Nanobody substitutions against a Methanobacterium ABM domain-containing protein

The target is an ABM domain-containing protein from Methanobacterium: MVHVLGQLKLESYTKWKTFFDERSATRKESGSKEAHLFRNLDDQNEVMILFEWDNIENARKYMESDNLRKYLQNAGAQIINITYLDEQETTV

The starting nanobody, numbered sequentially along its chain: QVQLQESGGGLVQAGGSLRLSCAASGITIRDNILAWYRQTPGKQRERIAIILETGITRYVDSVKGRFTISRDDAKNTMYLQMNSLIPEDTAVYYCNLELYTENGLEQFWGRGTQVTVSS

A model of the two together, with the target as the first chain:
């Protein structure tokens, strides 16, 4: 299991959120186990999504696909950054 | 104009094999999500196999290990290899293509091909 942090700039949060919700089945079938959605308090048209993915190979395939790019373009979203993460510790 | 055309259906004895094909025209299958559905009379159409643009495949439990979905993007064609067929596999089989547009997810369907498995 790996984590992936995606950072997006949006034209419209409301439009993008509709697309994001509709793509939930595709994410799950592609290997996503969880998605935690965060909205930047200082720029409400910027989001971060922390995914848990079943493995790095499936995560890379999904994040590098042209299907994802086409989907994001239609949803009015641009990728700022995608970072693949190995969780080290959960603490208080 | 998007068109999907299934072929390869027919009558087969239990334990036998069939290979279904779905040829696409008016759209490339490359980078798109493809699936096979089947429908028996009086029941809702059921997705039985899906192949993602990434090459990841998923199956319902009733066909897992017996059916294999594949794609040949160069031929613009998707396949379903069906092995160890049983009478319960008798159905109309449909190919399906999904793509994301400005209006969200769109689906395209073939006309269907009959598969009949005799005991």
């Amino acid at each position: 299991m790996v984590h992936v942090l995606g950072q997006l700039k949006l034209e419209s949060y409301t439009k993008w959120k509709t697309f994001f919700d509709e793509r939930s089945a595709t994410r799950k079938e592609s290997g996503s186990k969880e998605a935690h959605l965060f909205r930047n308090l200082d720029d409400q048209n910027e989001v971060m999504i922390l995914f848990e993915w079943d493995n790095i190979e499936n995560a890379r395939k999904y994040m590098e696909s042209d299907n994802l790019r086409k989907y994001l373009q239609n949803a009015g979203a641009q990728i700022i950054n995608i970072t693949y993460l190995d969780e080290q510790e959960t603490t208080v | 104009q998007v068109q999907l055309q299934e072929s390869g259906g027919g009558l087969v004895q239990a334990g036998g094999s069939l290979r279904l094909s779905c040829a696409a025209s008016g759209i490339t299958i490359r980078d798109n999500i493809l699936a096979w559905y089947r429908q028996t009379p009086g029941k809702q159409r059921e997705r039985i196999a899906i192949i993602l643009e990434t090459g990841i495949t998923r199956y319902v439990d009733s066909v897992k290990g017996r059916f294999t979905i594949s794609r040949d993007d160069a031929k613009n064609t998707m396949y379903l290899q069906m092995n160890s067929l049983i009478p319960e596999d008798t159905a109309v089989y449909y190919c399906n293509l999904e793509l994301y547009t400005e209006n969200g997810l769109e689906q395209f369907w073939g006309r269907g091909t009959q598969v009949t498995v005799s005991s």

All structures and binding outcomes here are computed predictions, not measurements.

Trial 1. D31T/R58H scores above the starting nanobody and becomes the working design. In CDR1, threonine replaces an aspartate that sat near the target's D66, also negative. It rests against D66 and keeps the backbone hydrogen bond to target N67. In CDR2, histidine preserves arginine's bond to the backbone of target E29 and also packs against that residue. The binder's R30 gains a salt bridge to D66, although its E53 now lies near that acid too. Relief of repulsion at position 31 may help, but either substitution could be responsible.

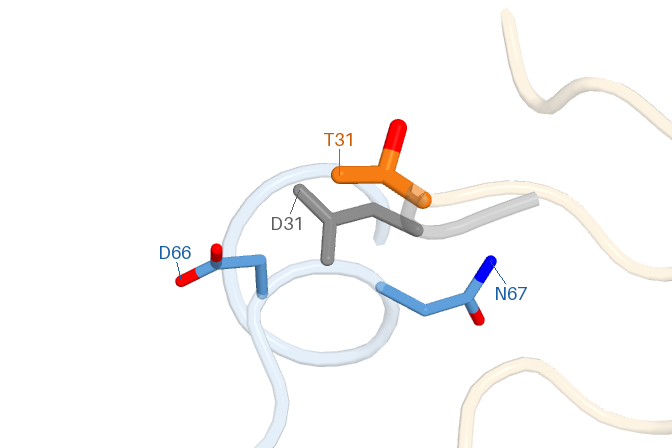
D31T beside target D66 and N67, with the old side chain gray, the new one orange and target residues blue. These views use one predicted model apiece and draw its polar contacts as dashes; the description keeps to bonds found in a majority of the models.

Trial 2. I33F/H58R scores far below the working design. Phenylalanine in CDR1 keeps isoleucine's contact with target T26 and reaches N67, while the restored arginine engages target E29 much as histidine did. The binder's T31 and E53 both lose contacts with target D66. The larger ring may shift the loops, though the contacts do not clearly explain such a drop.

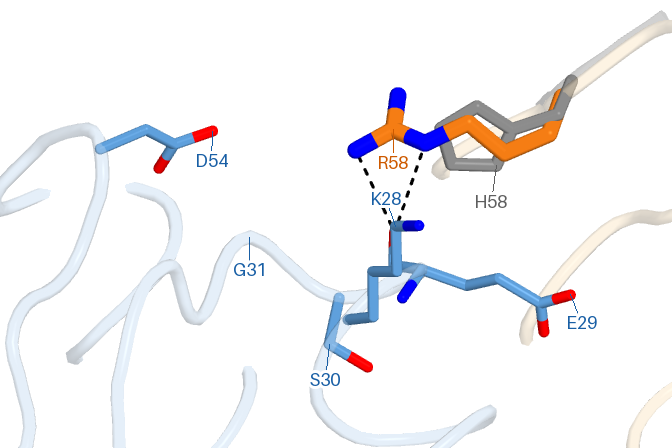
H58R with target E29, S30 and neighbouring residues.

Trial 3. With I33Q/E53T, the score falls far below the working design, and no reliable binding pose emerges. The binder's I33 lay against target T26, and E53 in CDR2 hydrogen-bonded to the backbone of target D66 and N67. Glutamine makes a hydrophobic contact polar, and threonine may be too short to make those bonds.

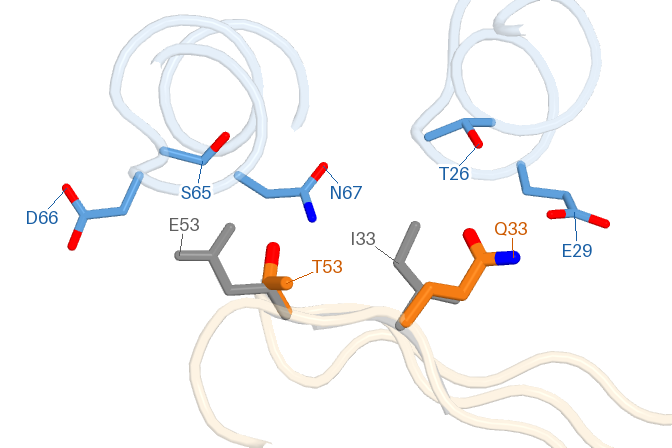
I33Q/E53T overlaid on the earlier pose, near target T26, D66 and N67.

Trial 4. L52H/E53Y also scores far below the working design. The binder's L52 packed against target E29 and S30, but the variant cannot be placed with confidence. Adjacent rings in CDR2 may fit poorly against this helical surface.

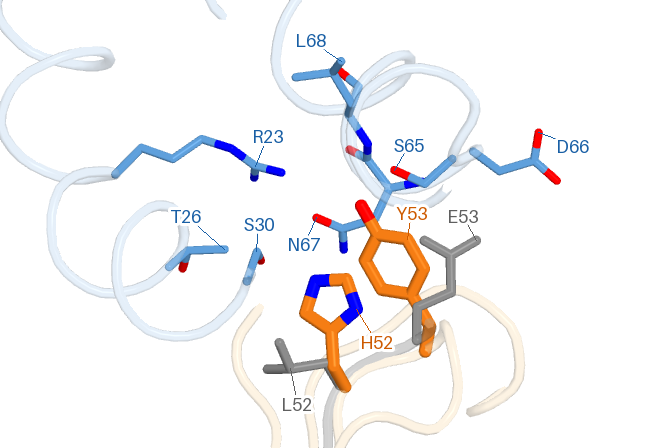
L52H/E53Y overlaid on the earlier pose, near target S30, D66 and N67.

Trial 5. I56Y/E98W lands far below the working design, with its placement uncertain. I56 in CDR2 sat against target S30 and N58, while E98 in CDR3 only grazed target T26. Large aromatics could fill gaps here, but may need more room than there is.

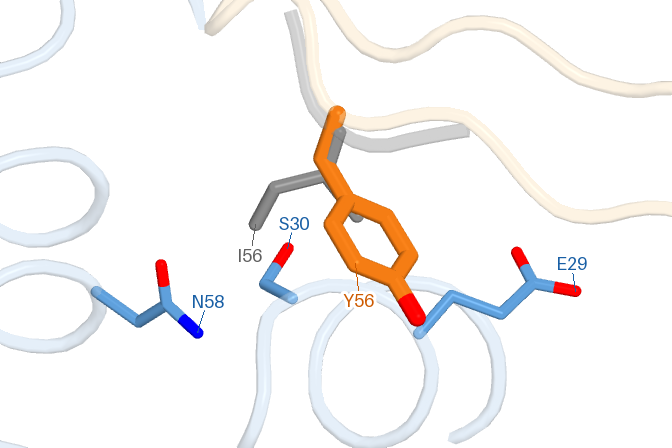
I56Y overlaid on the earlier pose, beside target E29, S30 and N58.

Trial 6. H58N/L99E scores about level with the working design, which stays unchanged. Asparagine keeps histidine's contacts with target E29 and adds a hydrogen bond to its side chain. In CDR3, glutamate turns leucine's glancing contact with target K70 into a salt bridge. Extra polar contacts need not improve predicted binding, perhaps because the groups must give up water to form them.

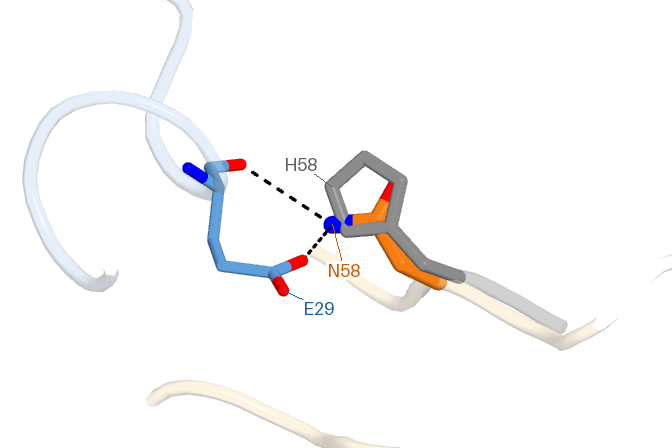
H58N beside target E29.

Trial 7. I33F/L52F scores far below the working design and has no dependable pose. The binder's I33 and L52 covered target T26, E29 and S30. Phenylalanine is hydrophobic too, so size or shape is the likelier problem.

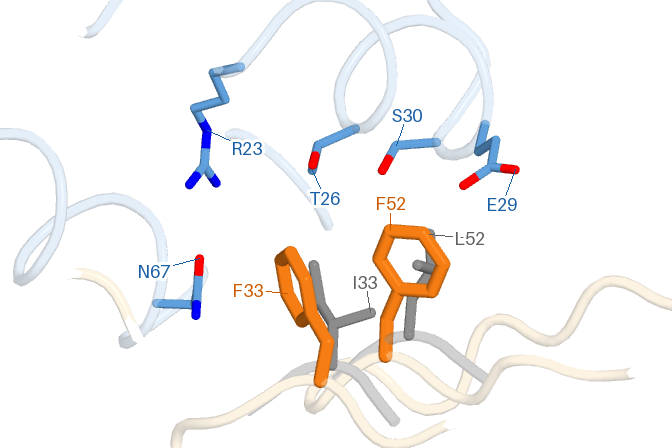
I33F/L52F near target T26, E29 and S30.

Trial 8. For L52K/E53G, the score is far below the working design. Lysine could in principle pair with target E29, where leucine packed, but no convincing complex forms. Glycine removes the side chain that held the backbone of target D66 and N67, and may loosen CDR2.

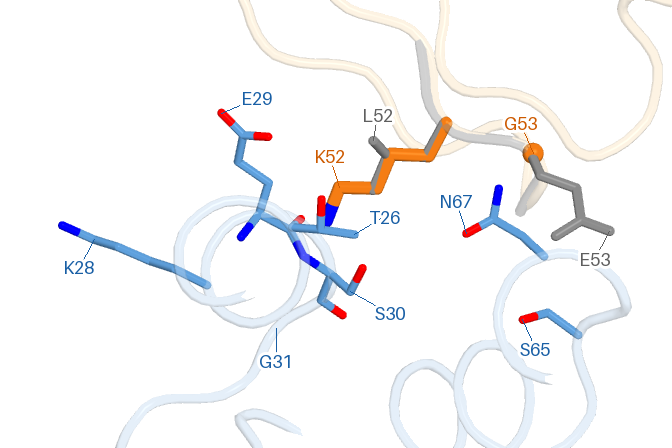
L52K/E53G overlaid on the earlier pose, near target E29, S30 and N67.

Trial 9. T31D/T101P drops far below the working design, leaving the pose unresolved. Aspartate brings negative charge back beside target D66, though the starting nanobody docked with it there. Proline replaces a threonine that only brushed target F19 and N74, and may distort CDR3 next to the binder's Y100.

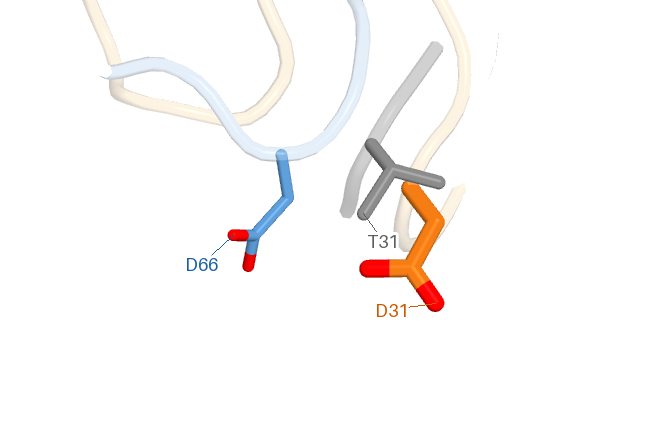
T31D beside target D66.

Trial 10. T31R/E53Y scores far below the working design. Both original residues touched target D66 and N67. Arginine would seem to complement the aspartate, yet the pair yields no trustworthy pose, so any benefit of that charge goes unseen.

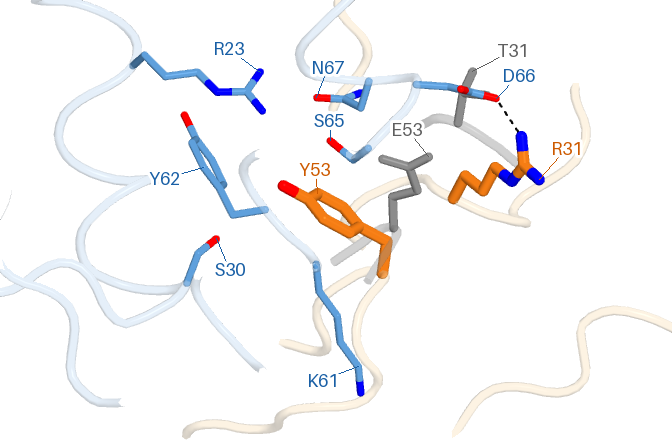
T31R/E53Y near target S65, D66 and N67.

Trial 11. E53Y/H58K comes in far below the working design, without a settled pose. Lysine replaces the histidine at target E29, and tyrosine replaces the glutamate at target D66 and N67. Tyrosine has now fared badly with different partners, which casts suspicion on it without isolating it.

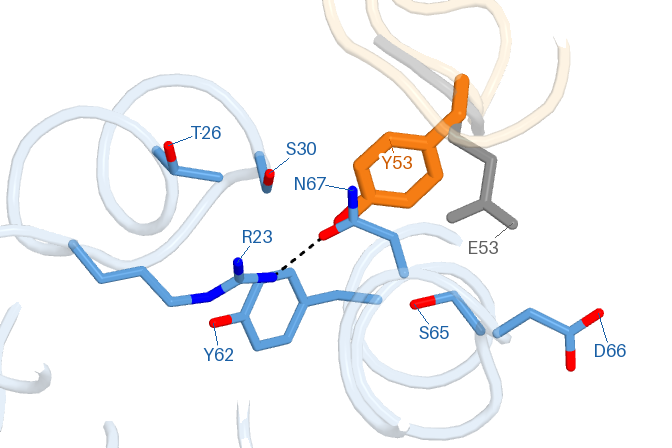
E53Y near target S65, D66 and N67.

Trial 12. The score for T31D/E53L is far below the working design, and the binding mode is unclear. Aspartate again risks repelling target D66, while leucine's side chain cannot accept hydrogen bonds from the target backbone as glutamate's can.

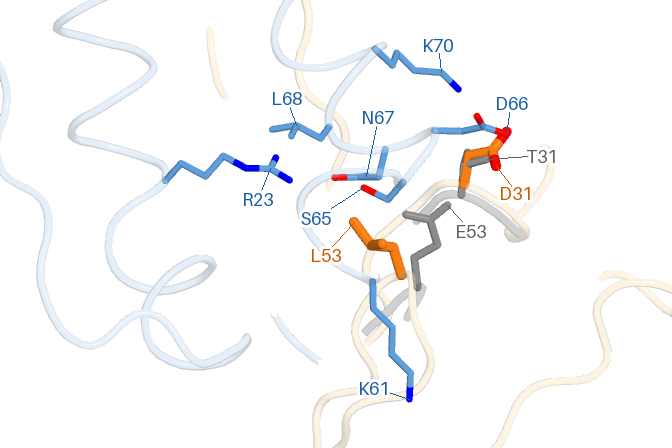
T31D/E53L near target D66, N67 and K70.

Trial 13. E53R/Y100S scores far below the working design, with no credible placement. Arginine reverses the charge facing target D66 and N67. Serine removes the CDR3 ring that lay against target F19, R23 and Y71, probably a costly loss of buried surface.

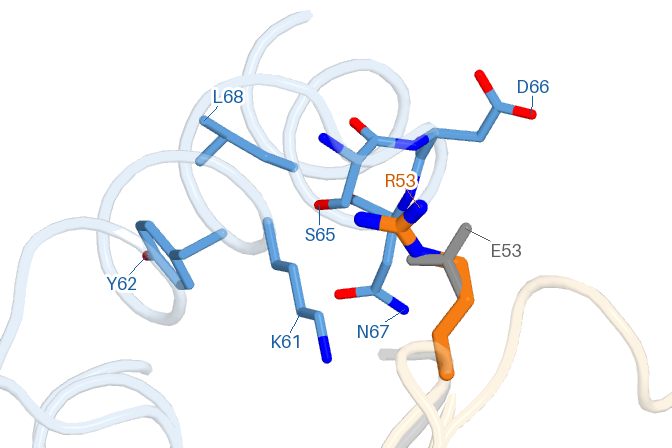
E53R overlaid on the earlier pose, near target S65, D66 and N67.

Trial 14. E53D/L99D scores above the working design and takes its place. The shorter aspartate at 53 keeps the backbone hydrogen bond and packing at target N67, and no longer sits close to the negative D66. The binder's D99 forms a salt bridge with target K70, which leucine hardly reached. A similar bridge brought no net gain in trial 6, so eased repulsion may matter, but the effects are not separated.

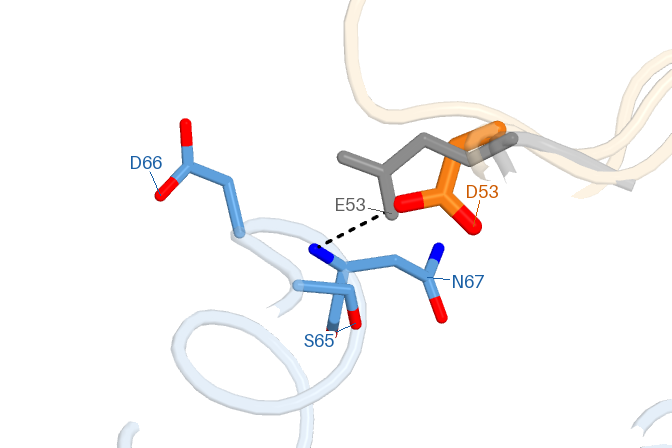
E53D beside target S65, D66 and N67.

Trial 15. D53R/E102D scores far below the new working design and cannot be docked reliably. Arginine replaces the acid bonded to the backbone of target N67. That site may want a hydrogen-bond acceptor, which arginine's side chain is not. In CDR3, aspartate shortens a residue whose backbone bonded to target N74.

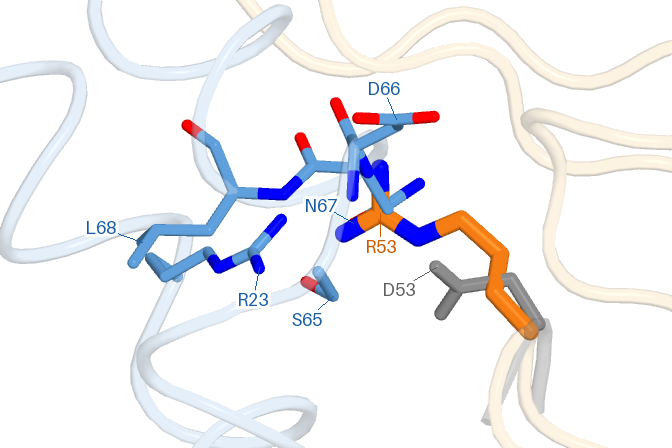
D53R overlaid on the earlier pose, near target D66 and N67.

Trial 16. Y100H/G104R falls far below the working design. Histidine retains tyrosine's hydrogen bond to target R23 and its contact with Y71, but stops packing against F19 and R23. Arginine at 104, like glycine, only skims target F19 and E22. The smaller ring may bury too little, or CDR3 may need glycine's flexibility.

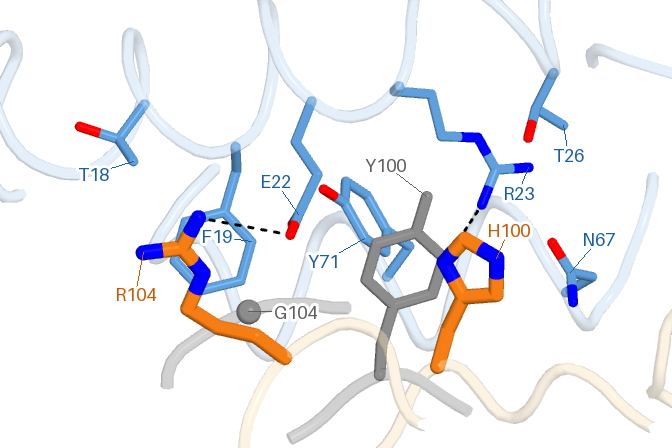
Y100H/G104R near target F19, E22, R23 and Y71.

Trial 17. With I50E/L105V, the design scores far below the working one. In CDR2, glutamate puts a like charge near target E29, which isoleucine scarcely touched. In CDR3, valine still meets target E22 but loses leucine's backbone hydrogen bond, and the binder's Y100 slips off target F19. Both repulsion and poorer packing could contribute.

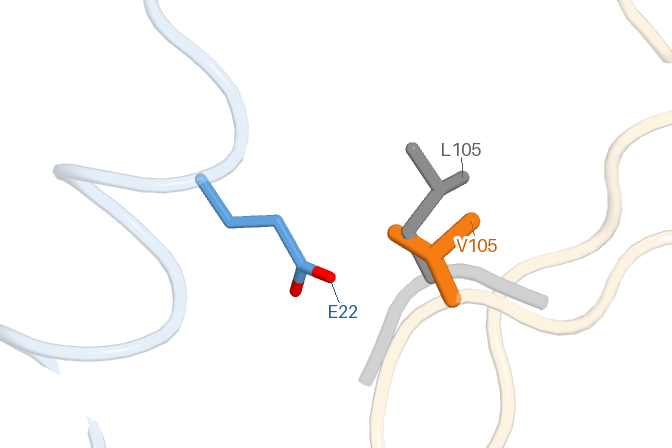
L105V beside target E22.

Trial 18. I33L/D99L scores far below the working design. Leucine at 33 keeps the contact with target T26 and extends to N67, as phenylalanine did. Leucine at 99 gives up the salt bridge to target K70 and makes no lasting contact. The lost bridge is a plausible cause, though the change of shape at 33 may also count.

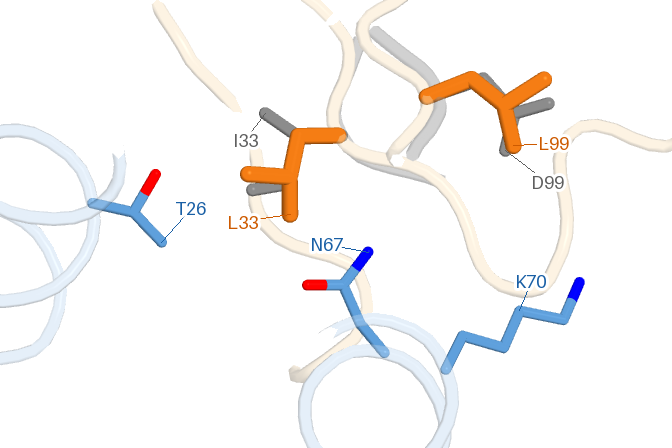
I33L/D99L near target T26, N67 and K70.

Trial 19. L52D/T101D scores far below the working design. Aspartate at 52 loses most of leucine's contact with target S30, while aspartate at 101 stays as marginal to target F19 and N74 as threonine was. The binder's I56 also leaves target S30, and its Y100 no longer packs against R23. Thinner hydrophobic packing may explain the result.

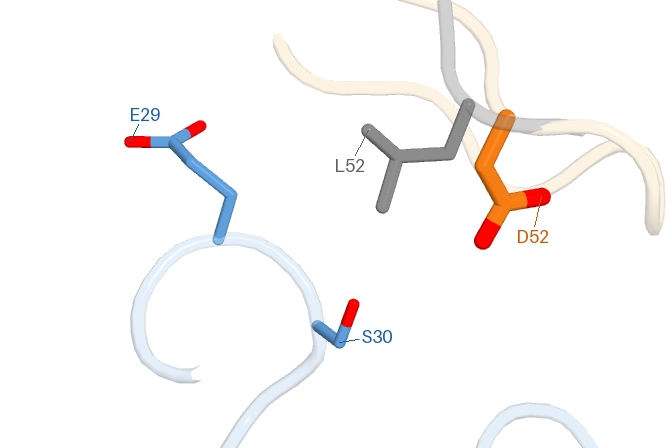
L52D beside target E29 and S30.

The best design comes from trial 14 and carries D31T/E53D/R58H/L99D. It scores far above the start, with moderate confidence in its predicted interface.

Its sequence is: QVQLQESGGGLVQAGGSLRLSCAASGITIRTNILAWYRQTPGKQRERIAIILDTGITHYVDSVKGRFTISRDDAKNTMYLQMNSLIPEDTAVYYCNLEDYTENGLEQFWGRGTQVTVSS

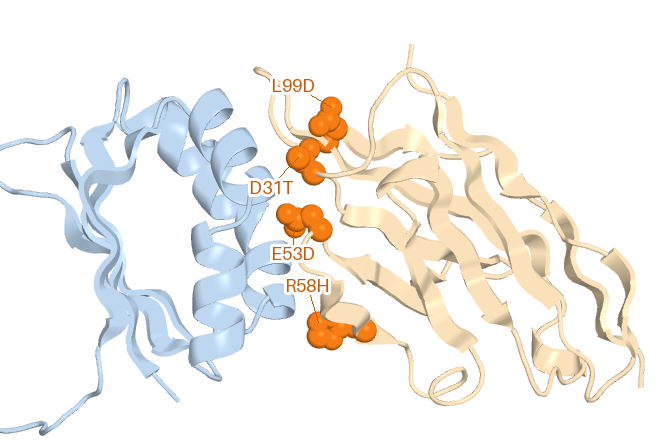
The final complex, with the target pale blue, the binder pale orange and side chains that differ from the start as orange spheres.

What does this target want? Substitutions came in pairs, so the preferences are inferences. The predictions favor aliphatic binder residues against the target's helices: I33 on T26, L52 and I56 on S30, and L105 on E22. They favor the large ring of the binder's Y100 across target F19, R23 and Y71. Among polar contacts, they favor a small neutral residue at 31 beside target D66, a short acid at 53 bonding to the backbone of target N67, and an acid at 99 facing target K70. Target E29 pairs with the framework's R47 and with a hydrogen-bond donor at 58, histidine or perhaps asparagine. The binder's T54 on target K61 and its E102 backbone bond to target N74 complete the interface.

The predictions argue against aromatic rings at binder positions 33, 52 and 56, non-acidic residues at 53, smaller residues at 100, and acids at 31 or 50, where they approach the target's own negative charges.